Student: How can a binder cover a patch where oily side chains lie beside an acidic loop and exposed backbone, whose polar groups need partners once water is displaced? That is the problem this DUF3081 family protein poses for an 83-residue minibinder.

Target: MDNKLTIKEFLRVFDCVRSSGKLLDNRYVLDEISAWHDYDGYTCWLGYKDVTVTLMFHGSLKIEFDKSSNYSDFTNQCLAMITANHSVKES

Starting binder: SEEVEEALEVMKFRVRLQRDVFGERLEEILRLLERIVSGGEEGESGESREELIRRLRRLTRRASRRLREQIESFIDFVRRALQ

Backbone model:
């Protein structure tokens, strides 16, 4: 699948999961996507199964996974979340 | 430029995560970030980009060292991209 997650999509999903997700073990979770950051927001993460996406210091994404099918599922879930979101992310 | 707008959005996002640190200053900091990208193009209140940068640094001095580093990286990037 040729749907690499963009930084804008990362930020929107992160905000969706934080605003609509449930807080579990210091991470917000919505639709199996988790969102968390370190104490000062220097590093931010999205997680889904074996997929981890890191917003790094200089503003780029580091994408890690073992199974490419999990990454495909992740990107589809992200798109669905952005599209079907309660319109919570606006600012 | 798309890269500058993206950098602005990321920087604003990081600042919002530190809402508790900034408190009432949060909105002014977000506005300064936007003005540094656009306001350095003359036609504002006469404030230069450098004056806006000094105000941003003052308002964010209580942020963590790592966040302040990201703010400086943002400033450097904007200066180079918008000369």
């Amino acid at each position: 699948m040729d749907n690499k997650l963009t930084i804008k999509e990362f930020l929107r999903v992160f905000d969706c999961v934080r605003s609509s997700g449930k807080l579990l073990d210091n991470r917000y979770v919505l639709d199996e996507i988790s969102a968390w950051h370190d104490y000062d927001g220097y590093t931010c993460w999205l997680g889904y199964k074996d997929v981890t996406v890191t917003l790094m210091f200089h503003g780029s994404l580091k994408i890690e996974f073992d199974k490419s099918s999990n990454y495909s599922d992740f990107t589809n879930q992200c798109l669905a979340m952005i599209t079907a979101n309660h319109s919570v992310k606006e600012s | 430029s798309e890269e500058v707008e993206e950098a602005l959005e990321v920087m604003k996002f990081r600042v919002r995560l530190q809402r508790d640190v900034f408190g009432e200053r949060l909105e002014e900091i977000l506005r300064l970030l936007e003005r540094i990208v656009s306001g350095g193009e003359e036609g504002e209140s006469g404030e230069s980009r450098e004056e806006l940068i000094r105000r941003l640094r003052r308002l964010t001095r209580r942020a963590s060292r790592r966040l302040r580093e990201q703010i400086e990286s943002f400033i450097d990037f904007v200066r180079r991209a918008l000369q």

Tutor: Every structure and outcome here is a computed prediction, untested by experiment. Initially, the binder's first helix sets Phe13 against the target's Leu11, Phe14, Asp15, Cys44 and Leu55, while binder Arg14 hydrogen-bonds to the target backbone at Gly41, Tyr42, Met56 and Phe57. From the fourth helix, binder Arg66 forms salt bridges with the target's Asp38 and Asp40.

Student: What happens when the binder takes Glu6→Leu, Gln18→His, Glu69→Met and Gln70→Phe?

Tutor: This candidate is predicted to impair binding. Leu6 adds contact with target Lys8, and His18 preserves a loop contact with target Asp40. However, binder positions 14 and 70 both lose their hydrogen bonds to the target's Phe57 backbone. That may contribute, though no single mutation can be blamed.

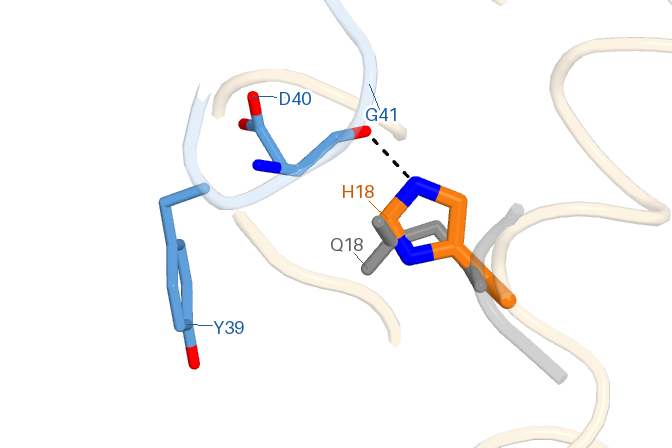
Gln18→His is shown near target Tyr39, Asp40 and Gly41, with the old side chain gray, the new one orange and target residues blue. The close-ups each come from a single predicted structure, whose polar contacts are dashed; the text counts only contacts that most of the models share.

Student: And Val10→Leu, Phe13→Leu, Arg14→Tyr and Gln18→Asp?

Tutor: They are predicted to be strongly deleterious, leaving no reliable placement for the binder. Plausibly, leucine underfills Phe13's site, tyrosine cannot reproduce Arg14's hydrogen bonds, and aspartate repels target Asp40, but these effects cannot be separated.

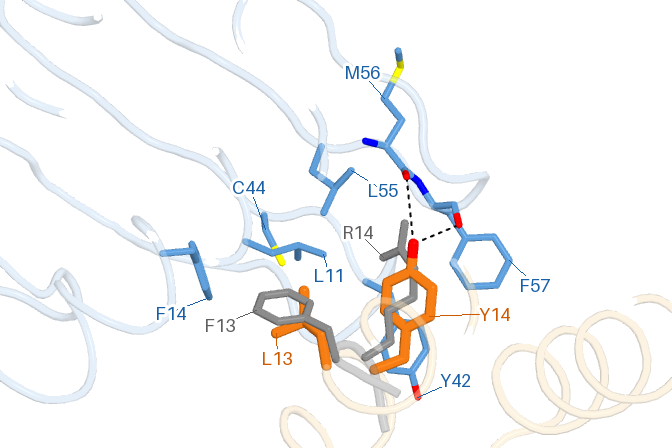
Arg14→Tyr and Phe13→Leu appear with target residues including Phe14, Leu55 and Phe57.

Student: What about Glu9→Leu, Phe13→Trp, Ser64→Pro and Arg66→Met?

Tutor: The modelled interface deteriorates sharply, and the binder's position is again uncertain. Tryptophan may crowd Phe13's site. Proline lacks the hydrogen-bond donors that loop residue Ser64 offers target Asp40, and methionine cannot replace Arg66's salt bridges.

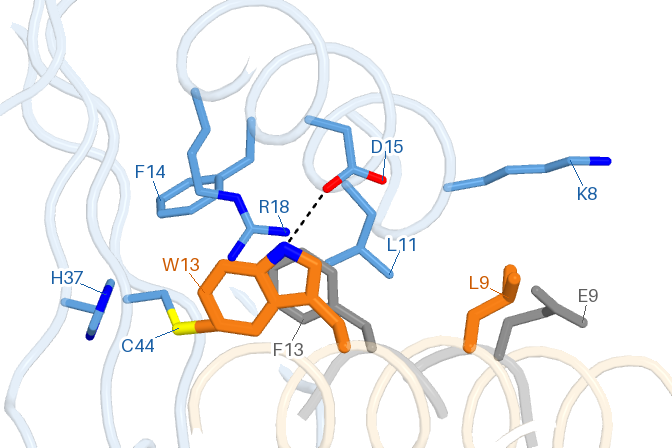
Phe13→Trp and Glu9→Leu are drawn with target residues including Leu11, Phe14 and Asp15.

Student: How do Glu6→Phe and Ser73→Met fare?

Tutor: The pair is predicted to impair binding severely. Met73 reaches target Phe57, but position 6 loses its packing against target Ile7. Binder Arg14 also releases the backbone of target Gly41 and Phe57, suggesting a disturbance beyond the mutated sites.

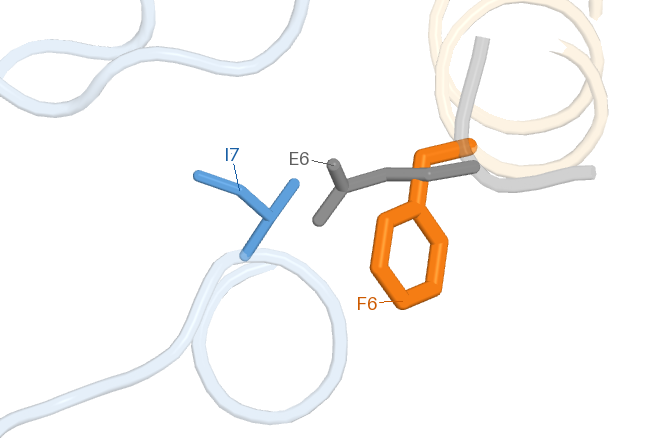
Glu6→Phe is shown with target Ile7.

Student: What do Gln70→Met and Ser73→Trp do in the fourth helix?

Tutor: The modelled interface improves, making this candidate the running best. Met70 still lies against the target's Tyr42 and Phe57, although glutamine's hydrogen bond is gone. Where serine makes no lasting contact, Trp73 meets target Phe57 and His58, hydrogen-bonding to the latter. Flexible methionine and a broad indole probably suit this aromatic surface, though neither mutation is assessed alone.

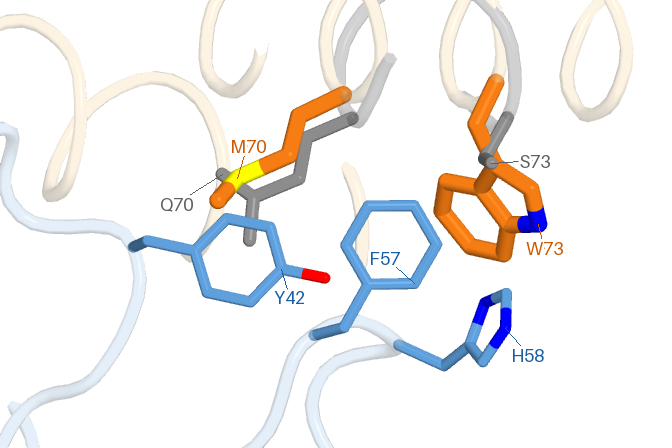
Gln70→Met and Ser73→Trp appear with target Tyr42, Phe57 and His58.

Student: Building on that, what about Glu41→Lys and Ser48→Thr?

Tutor: They are predicted to be neutral, so neither is kept. These binder loop positions have no stable contact with the target before or after.

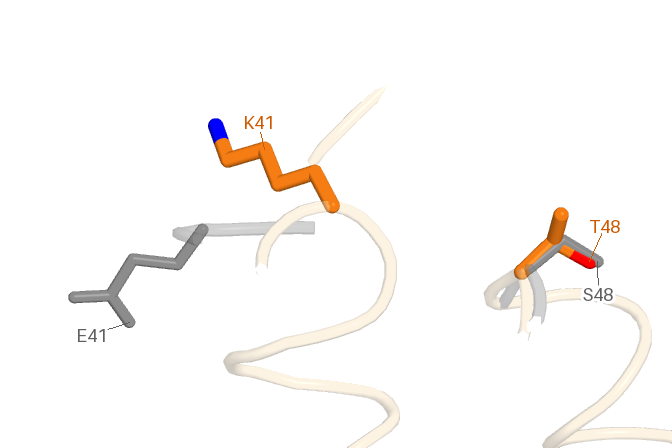
Glu41→Lys and Ser48→Thr are shown with the old binder overlaid on the new pose and no target residue nearby.

Student: And Glu6→Ile, in the first helix?

Tutor: Predicted binding is essentially unchanged, and the running best stands. Isoleucine keeps contact with target Ile7 and adds Lys8, so extra contact need not bring a benefit.

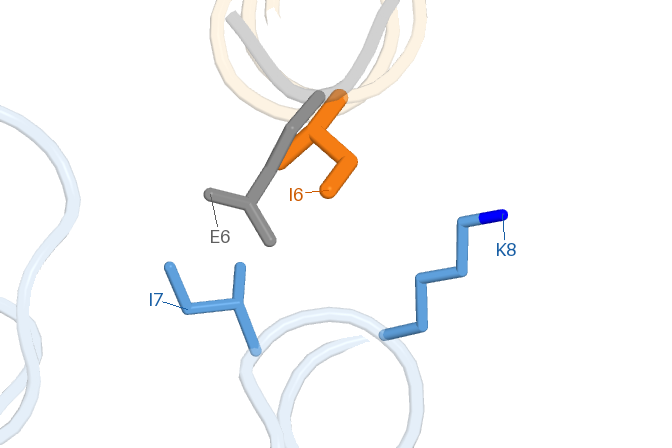
Glu6→Ile is drawn beside target Ile7 and Lys8.

Student: What does Glu41→Lys do alone?

Tutor: It too is predicted to be neutral and is left behind. The charge reversal apparently lies too far from the target to matter.

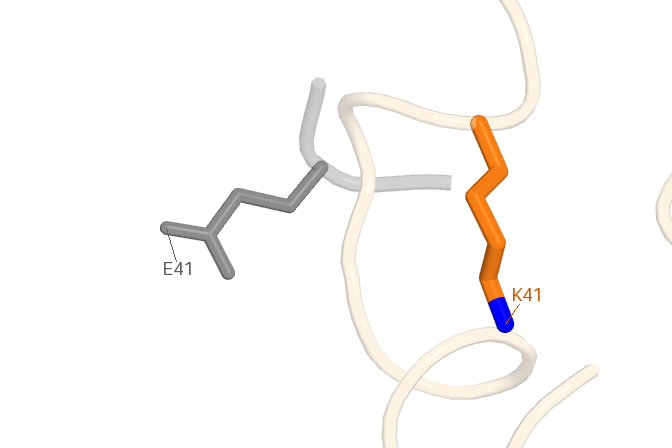
Glu41→Lys appears with the old binder superimposed on the new pose and no target residue close enough to draw.

Student: How about Glu9→Ser, Phe13→Ala, Arg14→His and Leu17→Ile?

Tutor: This first-helix combination is predicted to be highly deleterious. Ala13 only grazes target Leu11, giving up phenylalanine's broad packing. His14 retains just the backbone hydrogen bond to target Gly41. Ile17 still finds packing partners and Ser9 changes little, so positions 13 and 14 are the likeliest causes.

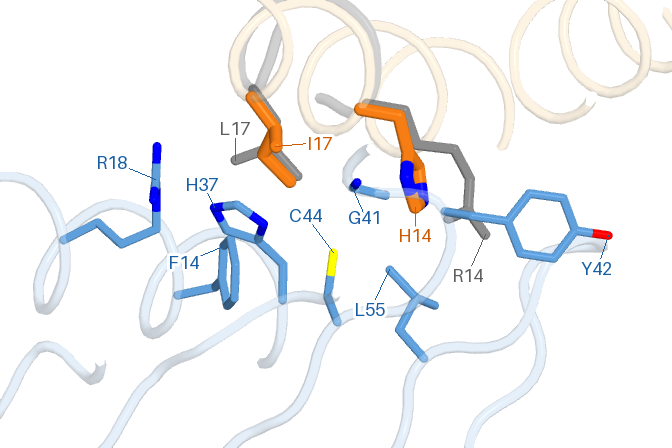
Arg14→His and Leu17→Ile are shown with target residues including Phe14, His37, Gly41 and Tyr42.

Student: What follows from Glu9→Tyr and Val10→Ser?

Tutor: The modelled interface deteriorates greatly. Tyr9 gains packing against target Leu11 and a hydrogen bond to Asp15, but the binder shifts. Its Phe13 and Arg14 both leave target Leu55, and Arg14 loses the backbone bond to target Met56. Val10, despite touching the target only lightly, may help seat the helix in a way polar serine cannot; alternatively, tyrosine may displace it.

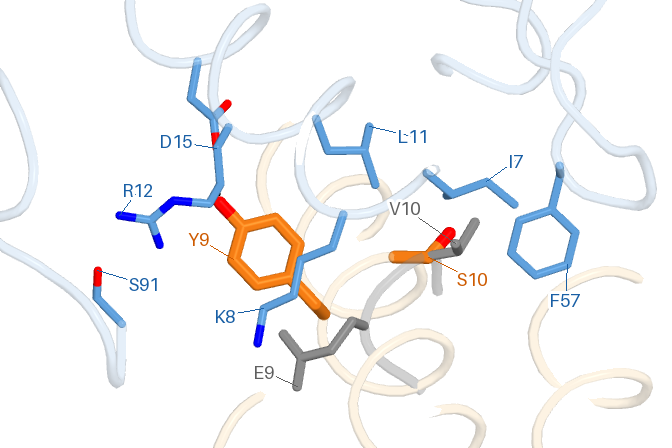
Glu9→Tyr and Val10→Ser appear with target residues including Leu11, Asp15 and Phe57.

Student: And Leu17→Ser with Gln18→His?

Tutor: Together they are predicted to impair binding greatly. Leu17 rests against the target's Arg18 and His37, whereas serine merely brushes that arginine. His18 preserves glutamine's contacts, but binder Phe13 and Arg14 again lose target Leu55. The missing leucine bulk is a reasonable suspect, although histidine is not cleared.

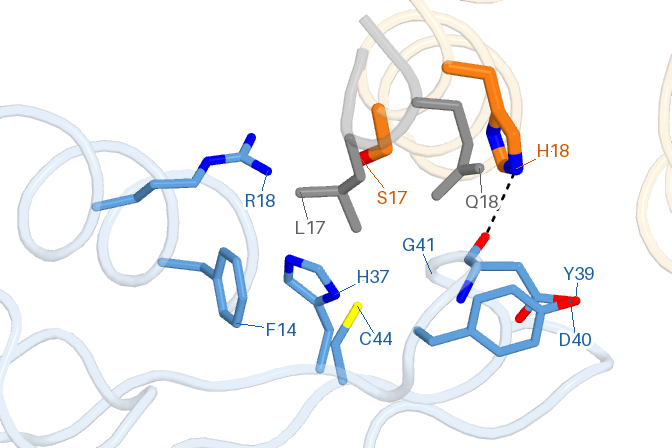
Gln18→His and Leu17→Ser are drawn with target residues including Arg18, His37 and Asp40.

Student: What does Glu9→Pro do?

Tutor: It is predicted to be deleterious. Either residue only skims target Leu11, but binder Glu6 now loses contact with target Ile7. Proline lacks the backbone hydrogen that a helix uses for bonding, so it may distort the first helix.

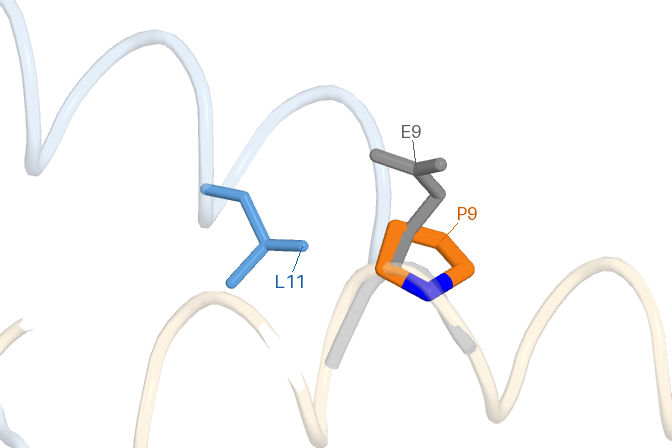
Glu9→Pro is shown beside target Leu11.

Student: How do Gln18→Met, Glu34→Arg, Leu67→Phe and Phe77→Val fare?

Tutor: They are predicted to improve binding, and all enter the running best. Met18 stays against target Asp40 but gives up the hydrogen bond to its backbone. Phe67, like leucine, scarcely reaches that aspartate. Positions 34 and 77, in the binder's second and fourth helices, make no persistent target contact. The contacts do not explain this gain.

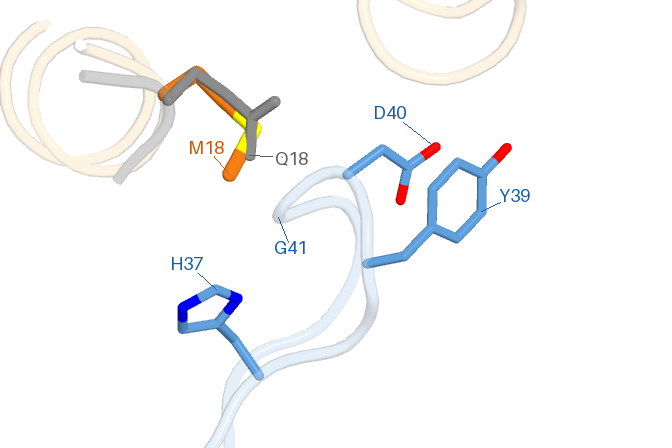
Gln18→Met appears with target His37, Tyr39, Asp40 and Gly41.

Student: What about Glu6→Arg?

Tutor: The modelled interface is about as good as before, so glutamate stays. Arginine likewise leans on target Ile7. Binder Val10 gains contact with target Gly59, and binder Arg14 bonds to the target's Gly41 backbone, without evident benefit.

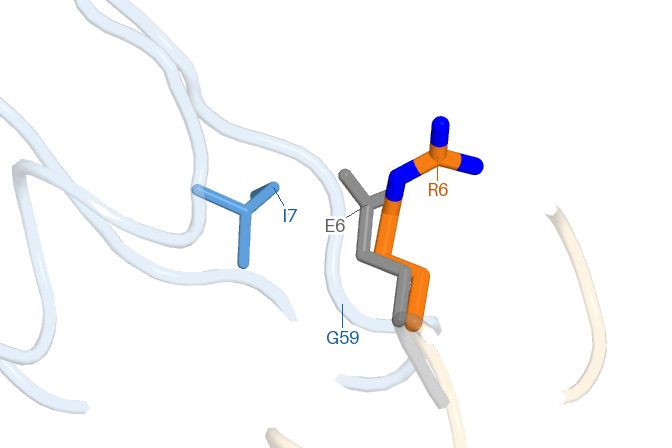
Glu6→Arg is drawn with target Ile7 and Gly59.

Student: And Met18→Ile?

Tutor: This mutation is predicted to be beneficial and joins the running best. Methionine packs against target Asp40, while isoleucine only grazes Asp40 and Gly41. Its branched shape might suit the binder's loop, but the contacts offer no clear explanation.

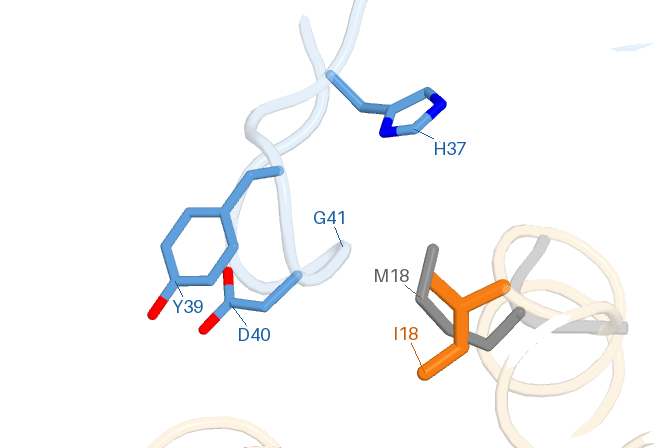
Met18→Ile is shown with target His37, Tyr39, Asp40 and Gly41.

Student: What happens with Glu6→His and Arg14→Asp?

Tutor: The candidate is predicted to be severely deleterious, with no dependable docking arrangement. Position 6 tolerates isoleucine and arginine, which points suspicion at position 14. Short, negative aspartate cannot donate arginine's hydrogen bonds to the target backbone at Met56 and Phe57.

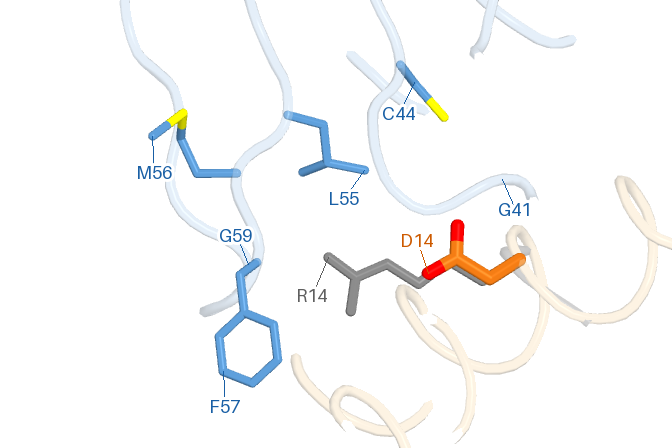
Arg14→Asp is overlaid on the earlier design's pose, with target residues including Leu55, Met56 and Phe57.

Student: Which design is best overall?

Tutor: It carries Gln18→Ile, Glu34→Arg, Leu67→Phe, Gln70→Met, Ser73→Trp and Phe77→Val. Its interface is confidently modelled and is predicted to be far better than the starting one.

Final binder: SEEVEEALEVMKFRVRLIRDVFGERLEEILRLLRRIVSGGEEGESGESREELIRRLRRLTRRASRRFREMIEWFIDVVRRALQ

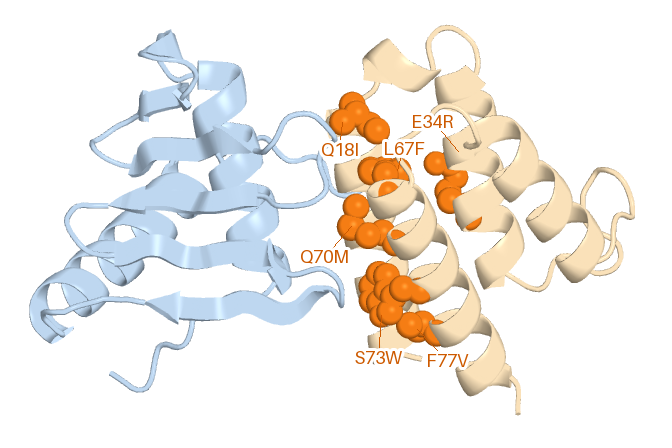
The final complex shows the target in pale blue and the binder in pale orange, with side chains that differ from the start as orange spheres.

Student: So what does this target want from a binder?

Tutor: The predictions favor phenylalanine at binder position 13 for the hydrophobic patch, arginine at 14 to bond with the backbone of target Met56 and Phe57, and leucine at 17 against target Phe14 and His37. The acidic loop is met by a hydrogen-bond donor, binder Ser64, and a positive charge, binder Arg66. Large hydrophobic side chains, the binder's Met70 and Trp73, cover the target's Tyr42, Phe57 and His58. Most of these preferences are inferred from combined mutations, though isoleucine over methionine at binder position 18 rests on a direct comparison.

The predictions disfavor phenylalanine at binder position 6 paired with methionine at 73, proline within the first helix, and combinations that replace Phe13 or Arg14, put serine at 10 or 17, or strip the acidic loop of its partners. They give no reward for new contacts that unseat the first helix.